# Designing a minibinder for a DeoR-type helix-turn-helix protein

The target is an HTH deoR-type domain-containing protein from Actinomycetes, and the binder is a 71-residue helical miniprotein. Every structure and binding effect described here is predicted by computation, not measured.

Target sequence: MDLDPATRTLTLLTLLRSGGEWTAADLAERLGTSVRTVRRDAQRLRRLGYAVEARPGPGSAYRLSPEVALPPLLFTADEVTAMVAGLHLIRAWFPQESVASSALLKLDQVLPRPLRRRAAATDFATEVLEQPGTGLAAATVGVIADAVASDGRLRFRYADGHGRHSTRLVEPYRHFLRAGQWYLIAFDVDRDDWRTFRLDRITDITTVAGTYQPHAFPDASIEHWLTTDFGRAPASSSGPVAPPEQ

Starting design: DDEDEDIILAFAIALNHFGGLSPEESVRLAREVFAASGNNSDIAEAAMGPLMLIFMRRRRRRDDDDRRRDD

Backbone model:
């Protein structure tokens, strides 16, 4: 019984998504078709943006990269606009890495034509001027996020506002973005107090083994806490205020 | 043509992945949507996002009922 070509191609995708490597012969048998047809169906999936890898040589092996991207039909045009514009901002904040550029390329590969046109138009129309604090590594944000999720502690070197370096042991709470700068709110264990840290001043960040009971954050609102200097002053309306260093 | 079939396949992939339909059901529904568009690729592409959101809302309600047991 011959499968409709679209059904066969989608069935091929589901087999590849189950993981592992498949020989072309195994796929052809499972799909009830020829090796030549499997190759054609794989090329069709590649046109749709799927990373179907095939190793050349005897017993060609097919697999799907685990980085298979978003289905192109999940998003509205406005959502695509938001994603592309957001990735431009991310690119400005992580200039040492290609993660935002890689994400933009993958997005272009998987979007259907009308959404691809919207993504291209947004990309063309969007300009982000360089911001202070360039040089932040995406891995630093990731390590912090993982530690927050696991109630872990972090150790890092920190350059304060006067350029002095110290080693910090902290319990991370949240990171946030304000006025183009990324910050970490954390409990500084050795100083026994809550601090904010600019992420671009953090180096040599590592996780500390074990888990700890997190200290309770002393305010219901991060914004309120930032404007009252930990409750020592009334909330100030002096515009965008960089959090206190240390 | 090849563009029409690629559009049908792209929609079927989304139905299969996010809608939980089998490959056969996903392609059948994608073809019905394409036919309802008058076999017009531009109209079919314009409809796919909104239709997928409808399917995701229905699936999300079922998943919410079962989420505590899927650990």
């Amino acid at each position: 019984m011959d499968l409709d070509p679209a059904t066969r191609t989608l069935t091929l995708l589901t087999l590849l998504r189950s993981g592992g490597e498949w020989t072309a012969a195994d796929l052809a048998e499972r799909l009830g078709t020829s090796v030549r047809t499997v190759r054609r169906d794989a090329q069709r999936l590649r046109r749709l943006g799927y990373a179907v890898e095939a190793r050349p040589g005897p017993g060609s092996a097919y697999r799907l990269s685990p980085e298979v991207a978003l289905p192109p039909l999940l998003f509205t045009a406005d959502e695509v606009t938001a994603m592309v514009a957001g990735l431009h901002l991310i690119r400005a904040w992580f200039p040492q890495e290609s993660v935002a550029s890689s994400a933009l390329l993958k997005l272009d590969q998987v979007l259907p034509r009308p959404l691809r046109r919207r993504a291209a138009a947004t990309d063309f129309a969007t300009e982000v001027l360089e911001q202070p604090g360039t040089g932040l590594a995406a891995a630093t944000v990731g390590v912090i996020a993982d530690a927050v999720a696991s109630d872990g502690r972090l150790r890092f070197r920190y350059a304060d506002g006067h350029g002095r370096h110290s080693t910090r042991l902290v319990e991370p709470y949240r990171h946030f973005l304000r006025a183009g700068q990324w910050y970490l709110i954390a409990f500084d264990v050795d100083r026994d107090d809550w601090r904010t840290f600019r992420l671009d001043r953090i180096t040599d960040i590592t996780t500390v083994a074990g888990t700890y009971q997190p200290h309770a954050f002393p305010d219901a609102s991060i914004e309120h806490w930032l404007t009252t200097d930990f409750g020592r002053a009334p909330a100030s309306s002096s515009g965008p205020v960089a959090p206190p260093e240390q | 043509d090849d563009e029409d079939e690629d559009i049908i396949l792209a929609f079927a992939i989304a139905l299969n992945h996010f809608g939980g339909l089998s490959p056969e059901e996903s392609v059948r529904l994608a073809r019905e949507v394409f036919a309802a568009s008058g076999n017009n690729s531009d109209i079919a592409e314009a409809a796919m996002g909104p239709l997928m959101l409808i399917f995701m809302r229905r699936r999300r309600r079922r998943d919410d009922d079962d989420r505590r047991r899927d650990d």

The binder's first helix lays Leu9 and Ile13 against a largely hydrophobic target surface that includes Leu10, Leu13, Leu48 and Tyr50. Binder Ala10, His17 and Phe18 meet the target's Pro71–Pro72 loop. The second helix rests near target Ala6 and Thr7, while the third reaches target Leu74 and Pro114. Salt bridges join binder Glu3 to target Arg113, binder Asp6 to target Arg44 and Arg47, and binder Arg31 to target Asp4.

All substitutions are in the binder, and each variant is built on, and compared with, the best design so far.

## The first helix and its neighbours

If the starting design acquires p.Glu3Ser, p.Leu9Tyr and p.Ala14Gly, which way would binding move? Downward, most likely. No reliable pose emerges. The variant removes Glu3's salt bridge and replaces Leu9, which nestles among target Ala6, Thr9, Leu10, Arg44 and Leu48. Glycine may also weaken the helix.

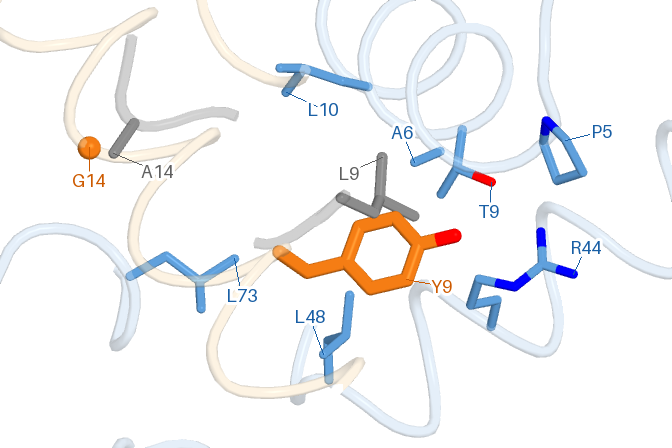
Binder p.Leu9Tyr and p.Ala14Gly are shown with target Ala6, Leu10, Leu48 and Leu73, with old side chains gray, new ones orange and target residues blue. Here and below, any dashes link polar atoms that lie close in one sampled model; the description keeps to bonds found in a majority of the models.

Is a variant with p.Leu9Trp, p.Asn16Trp and p.Phe18Leu expected to keep, gain or lose binding? It is likely to lose a great deal, and its placement is uncertain. Bulky tryptophans may not fit where binder Leu9 and Asn16 touch target Leu10, and Phe18's ring against target Pro71 goes too.

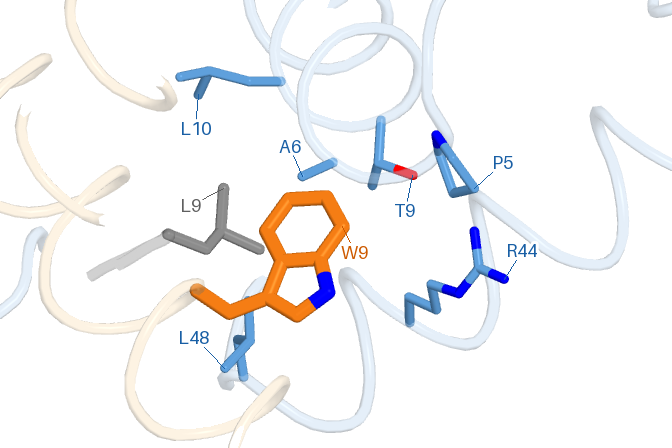
Binder p.Leu9Trp is shown with target Ala6, Thr9, Leu10, Arg44 and Leu48.

Is complex formation favoured or disfavoured by p.Ala14Ile with p.Ser41Met? Neither, by the prediction, so both are left behind. Binder Ile14 reaches target Leu74, where alanine had no steady partner, but the contact brings no evident net gain. Binder position 41 makes no lasting contact either way.

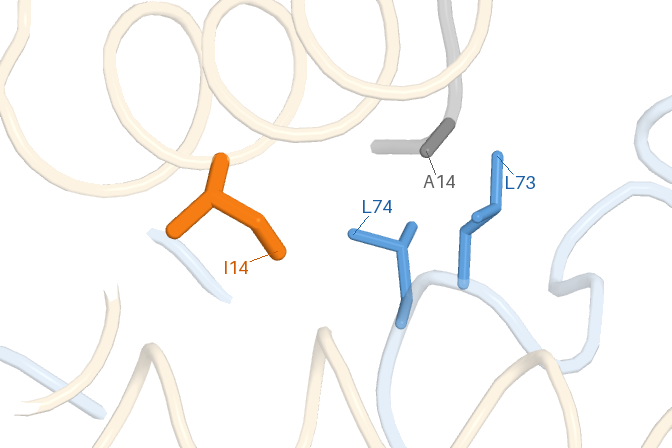
Binder p.Ala14Ile is shown with target Leu73 and Leu74, the old binder laid onto the new pose.

Which direction does binding move with p.His17Tyr, p.Glu45Ile and p.Ala46Glu? Upward, in the model, and all three are carried forward. Binder Tyr17 stays against target Pro71 but gives up histidine's hydrogen bond to target Arg17. Binder Ile45 touches target Leu115 as well as Pro114, plausibly suiting that nonpolar patch better than glutamate. Binder Glu46 has no steady partner here.

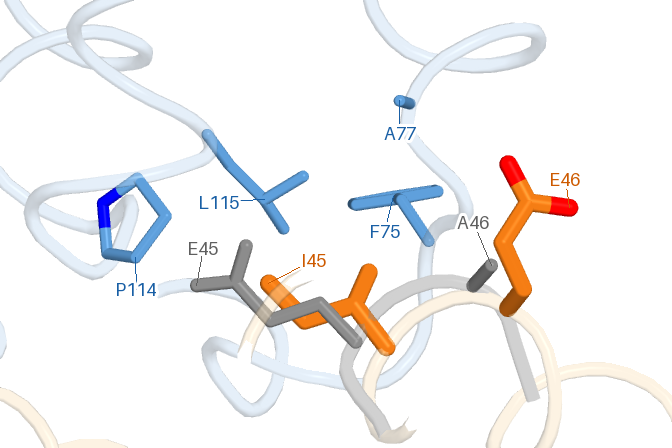
Binder p.Glu45Ile and p.Ala46Glu are shown with target Phe75, Ala77, Pro114 and Leu115, the old binder laid onto the new pose.

Should p.Glu3Thr with p.Leu9Arg be avoided? Yes, predicted binding drops sharply, with no dependable pose. Threonine cannot keep binder Glu3's salt bridge, now with target Arg117. Arginine at binder position 9 would put positive charge in a greasy site beside target Arg44.

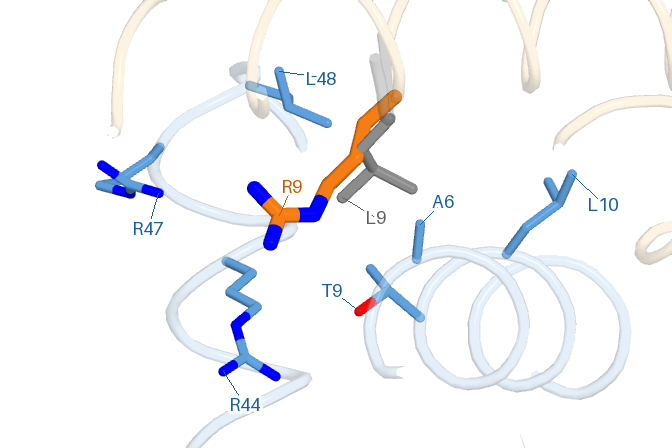
Binder p.Leu9Arg is shown with target Ala6, Leu10, Arg44, Arg47 and Leu48.

## Around the target's proline-rich loop

Is p.Ala10Arg with p.Asp42Glu likely to harm binding? No, the pair is likely beneficial, and both are kept. Binder Ala10 touched target Leu48, Pro72 and Leu73. Arginine lies along target Leu48, Pro72, Leu74 and Pro112 and hydrogen-bonds to the Val110 backbone, apparently using both its long stem and its polar tip.

Binder Glu42 only grazes target Pro114. Elsewhere, binder Glu46 gains a hydrogen bond to the backbone of target Ala77, while binder Asp6 loses its salt bridge to target Arg47.

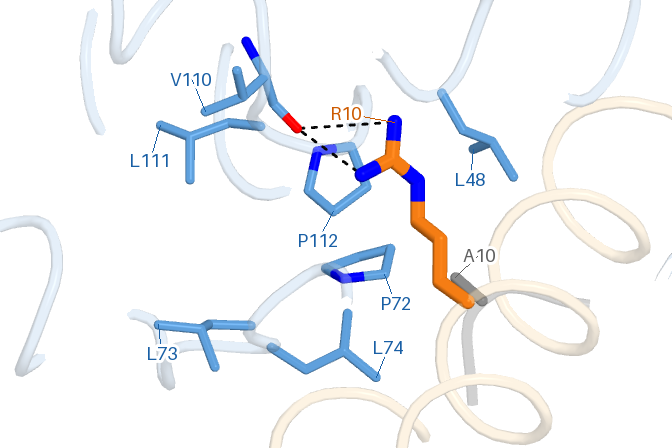
Binder p.Ala10Arg is shown with target Leu48, Pro72, Leu74, Val110 and Pro112.

If the best design so far acquires p.Leu9Gln, p.Arg10Leu, p.Ala14Leu and p.Arg31Ile, where would binding go? Steeply downward, most likely. The complex cannot be placed with confidence. Binder position 9 turns polar, and the new side chains at 10 and 31 cannot keep the bonds to target Val110 and Asp4. Any of these could contribute.

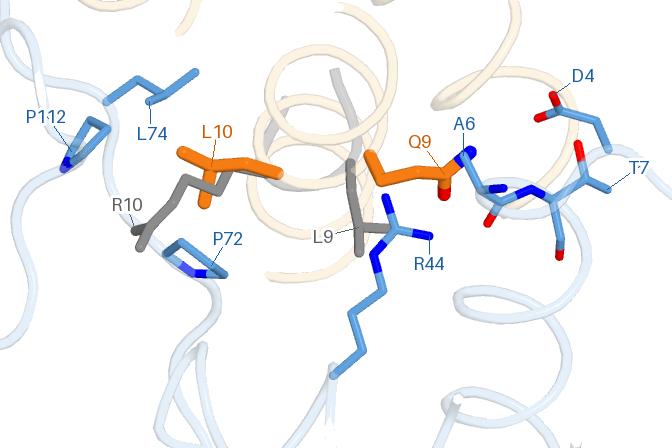
Binder p.Arg10Leu and p.Leu9Gln are shown with target Ala6, Arg44, Pro72 and Pro112, the variant laid onto the earlier design's pose.

Would a variant with p.Glu24His and p.Glu46Leu keep, gain or lose binding? A large loss is expected. Binder His24 only brushes target Thr7, where glutamate packed, and Leu46 loses glutamate's contact with target Thr76 and hydrogen bond to Ala77. The pose shifts, drawing binder Asp6 toward target Arg44 and Arg47 and pulling binder Glu3 off target Arg113 and Pro114. The two glutamates may help hold the binder in register.

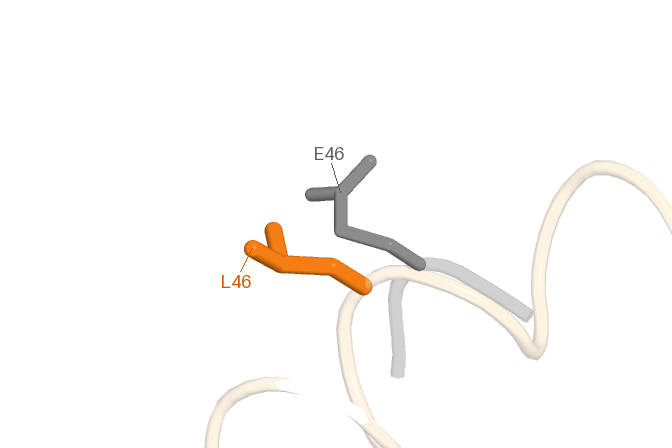
Binder p.Glu46Leu is shown with the old binder laid onto the new pose and no target residue close enough to draw.

Do p.Ala14Ile, p.Phe18Tyr, p.Met52Gln and p.Asp70Arg favour or disfavour the complex? They are predicted to favour it, and all four are carried forward. Binder Ile14 packs along target Pro72, Leu73 and Leu74, where alanine only skimmed the loop. Binder Tyr18 and Gln52 trade nonpolar loop contacts for hydrogen bonds to the backbone of target Pro72 and Leu74, respectively. Binder Arg10 lets go of those two residues, and binder Arg70 has no steady partner.

A loop's backbone often has polar groups free to pair, which may explain the gain. Ile14 brought no net benefit earlier, so it may depend on its neighbours or contribute little.

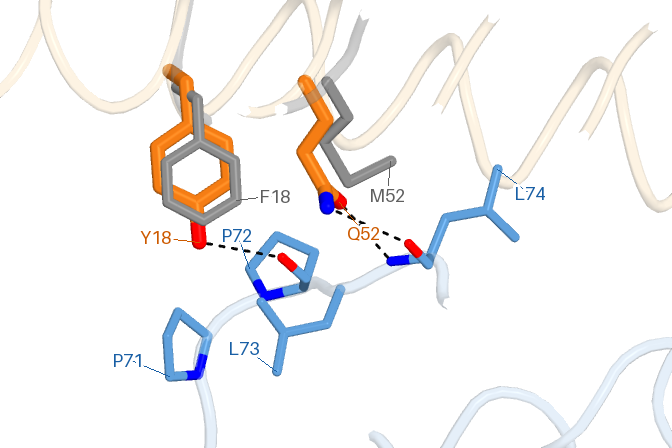
Binder p.Met52Gln and p.Phe18Tyr are shown with target Pro71, Pro72, Leu73 and Leu74.

Which way does binding move with p.Glu5Lys, p.Ile14Phe and p.Val27Thr? Downward, as modelled. Binder Thr27 swaps valine's packing for a hydrogen bond to target Thr7, and Lys5 loses glutamate's faint contacts. Binder Phe14 retains only target Leu73, while binder Tyr17 and Tyr18 both leave target Pro72. The larger ring may unsettle the fit along the loop.

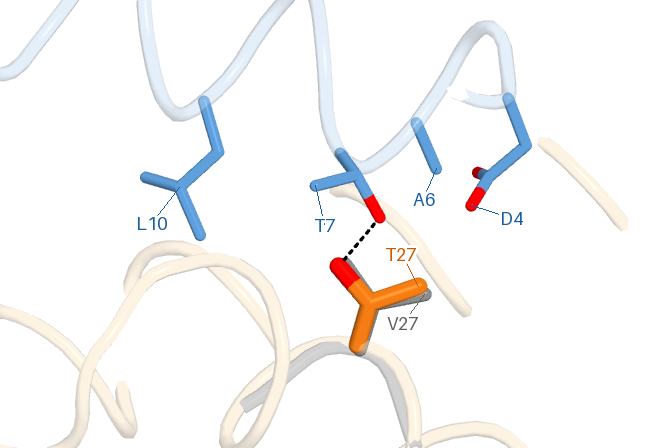
Binder p.Val27Thr is shown with target Asp4, Ala6, Thr7 and Leu10.

Should p.Glu5Ser, p.Arg10Glu and p.Tyr17Met be avoided? As a set, yes, since predicted binding falls. Binder Glu10 still touches target Leu48 and Pro112 but loses arginine's hydrogen bond to Val110, and binder Met17 loses target Pro71. New polar links from binder Ser5 and Asp6 to target Arg44 apparently do not compensate.

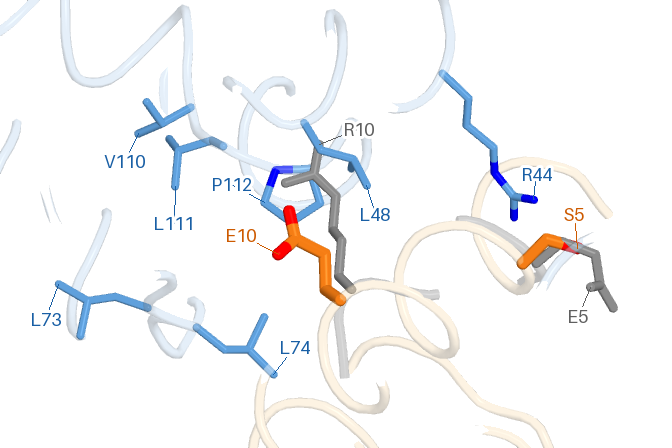
Binder p.Arg10Glu and p.Glu5Ser are shown with target Arg44, Leu48, Val110 and Pro112.

Is p.Asp1Ser with p.Ile14Arg likely to be harmful? Yes, probably. Binder position 1 has no steady contact in either form, so position 14 is the likelier cause. Arginine there keeps target Leu74 but drops isoleucine's packing on Pro72 and Leu73. It hydrogen-bonds to the backbone of target Pro72, seemingly displacing binder Tyr18, which loses that bond.

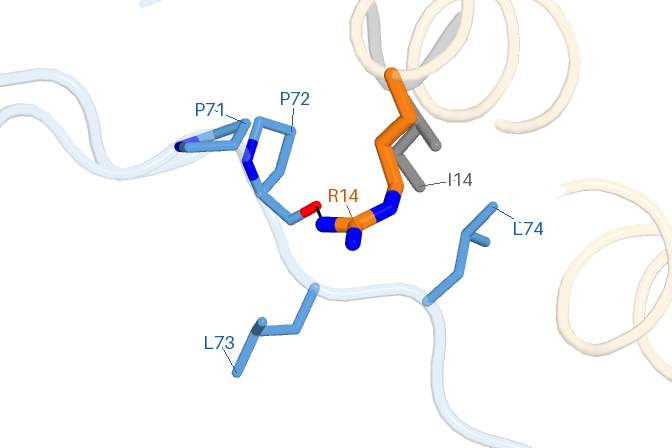
Binder p.Ile14Arg is shown with target Pro71, Pro72, Leu73 and Leu74.

## The rim and the central helix face

Suppose the best design so far acquires p.Glu3Asp, p.Asn16Val, p.Ser26Asp and p.Glu46Val: which way would binding move? Far downward, most likely. The shorter binder Asp3 pairs with target Arg113 instead of Arg117, and binder Glu42 also loses its bridge to that Arg117. Binder Val16 and Val46 forfeit hydrogen bonds to target Arg17 and Ala77, and binder Tyr18 leaves target Pro72. Binder position 26 still scarcely meets the target. The combined loss of polar anchors is a plausible cause.

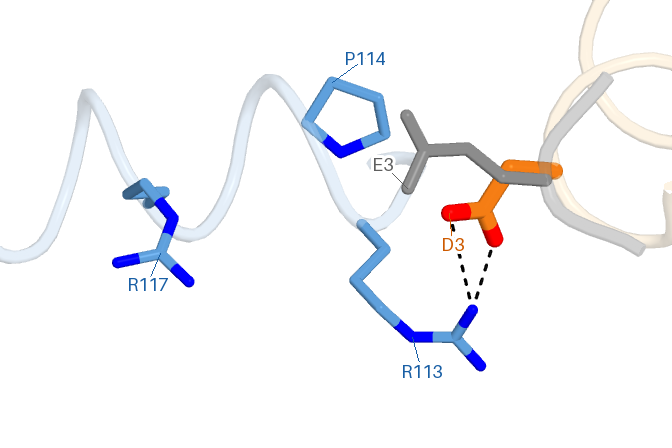
Binder p.Glu3Asp is shown with target Arg113, Pro114 and Arg117.

Is a variant with p.Ala12Tyr, p.Ile13Met, p.Tyr17Ile and p.Pro23Asn expected to keep, gain or lose binding? It is likely to lose heavily, and no trustworthy pose is found. The variant disturbs binder Ile13's seat among target Leu10, Leu13, Tyr50 and Pro72 and removes binder Tyr17's ring from the loop. It also alters binder Ala12 and Pro23, both near target Leu10, so no single cause stands out.

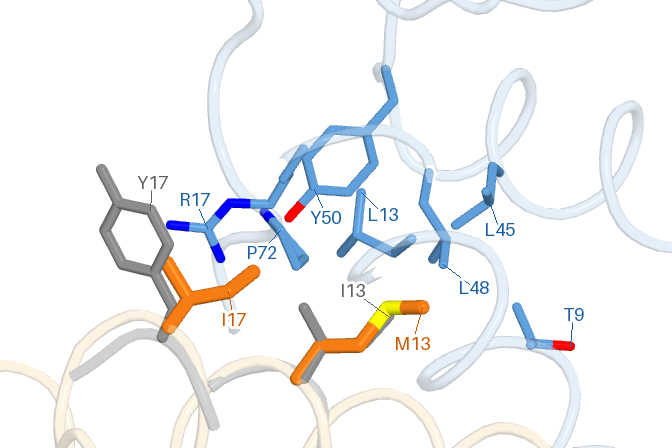
Binder p.Ile13Met and p.Tyr17Ile are shown with target Leu13, Arg17, Tyr50 and Pro72.

Is complex formation favoured or disfavoured by p.Tyr17Asp, p.Pro23Leu and p.Met48Gln? Strongly disfavoured, the model predicts. Binder Asp17 forms a salt bridge with target Arg17 but abandons Pro71 and Pro72. Binder Leu23 keeps proline's contacts with target Leu10 and Thr11, whereas binder Gln48 loses target Leu74. Binder Ile13 and Asn16 also slip off target Leu10. The new charge pair seems a poor exchange for so much packing.

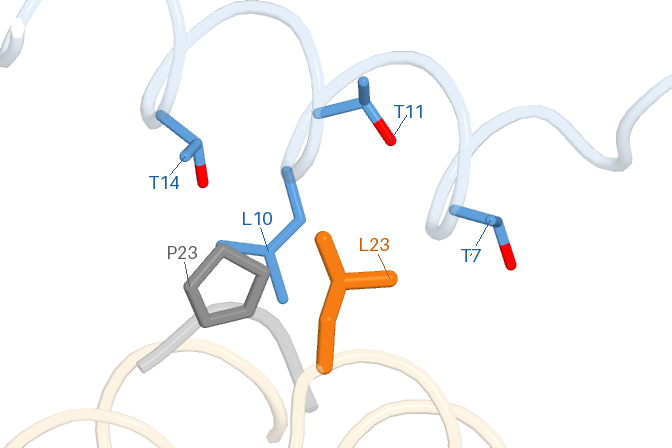
Binder p.Pro23Leu is shown with target Thr7, Leu10, Thr11 and Thr14, the old binder laid onto the new pose.

Where does binding go with p.Leu9Ile, p.Ile13Trp and p.Tyr17Val? Sharply downward, by the prediction. Binder Ile9 keeps leucine's partners, and Trp13 even adds contact with target Pro71 and a hydrogen bond to target Tyr50. However, binder Val17 only brushes target Arg17, and binder Ile14 loses its hold on the loop. Tryptophan may wedge the helix away just as valine removes the ring that helped secure it.

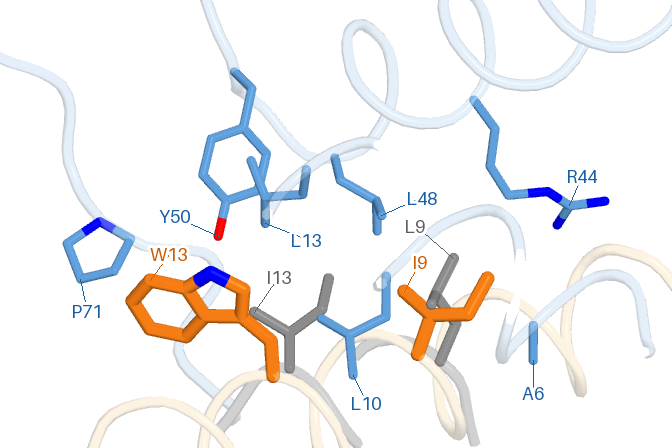
Binder p.Ile13Trp and p.Leu9Ile are shown with target Leu10, Leu13, Leu48, Tyr50 and Pro71.

Should p.Ile13Lys, p.Asn16Ala, p.Ser26Glu and p.Met48Val be avoided? Together, yes: predicted binding plunges and the pose is unresolved. Binder Lys13 would bring charge into the hydrophobic centre, and Ala16 cannot keep the hydrogen bond to target Arg17. Binder Val48 may be too short to reach target Leu74, while Glu26 adds charge near target Leu10.

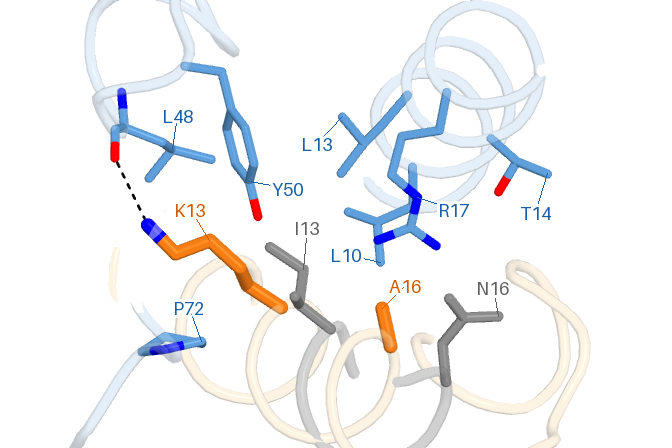
Binder p.Ile13Lys and p.Asn16Ala are shown with target Leu10, Leu13, Arg17, Tyr50 and Pro72.

## What this target wants

The best design overall carries p.Ala10Arg, p.Ala14Ile, p.His17Tyr, p.Phe18Tyr, p.Asp42Glu, p.Glu45Ile, p.Ala46Glu, p.Met52Gln and p.Asp70Arg. It is predicted to bind far better than the starting design, with a confidently modelled interface.

Final design: DDEDEDIILRFAIILNYYGGLSPEESVRLAREVFAASGNNSEIAIEAMGPLQLIFMRRRRRRDDDDRRRRD

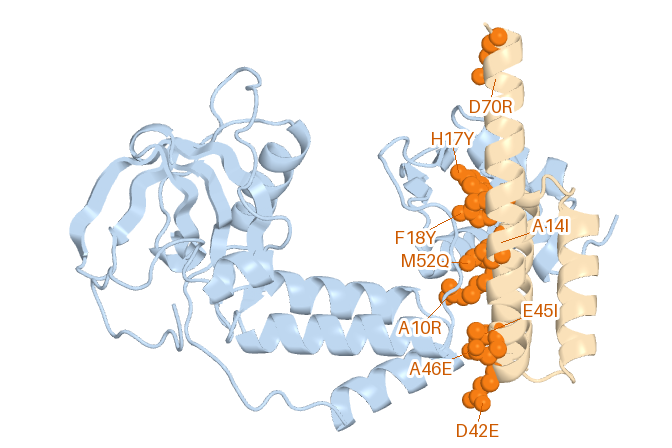
The whole final complex is shown with the target pale blue, the binder pale orange and side chains that differ from the start as orange spheres.

Because substitutions came in groups, the preferences at single positions are inferences. At the centre, the predictions favour medium-sized aliphatic side chains: binder Leu9 against target Ala6 and Leu48, and binder Ile13 against target Leu10, Leu13 and Tyr50. Every variant that replaces either one fares worse.

Along the target's Pro71–Leu74 loop, they favour packing from binder Ile14, Tyr17 and Met48, with backbone hydrogen bonds from binder Tyr18 and Gln52. Binder Ile45 supplies nonpolar contact with target Pro114 and Leu115.

Around that core, they favour polar side chains that reach specific partners. Binder Arg10 and Glu46 bond to the backbone of target Val110 and Ala77, and binder Asn16 to target Arg17. Binder Glu3 and Glu42 pair with target Arg117, and binder Arg31 with target Asp4.

The predictions disfavour charge or large rings at binder positions 9, 13 and 14, loss of the ring at 17, and nonpolar replacements for the polar anchors. A new salt bridge or hydrogen bond is unlikely to help if it costs the binder its fit along the loop.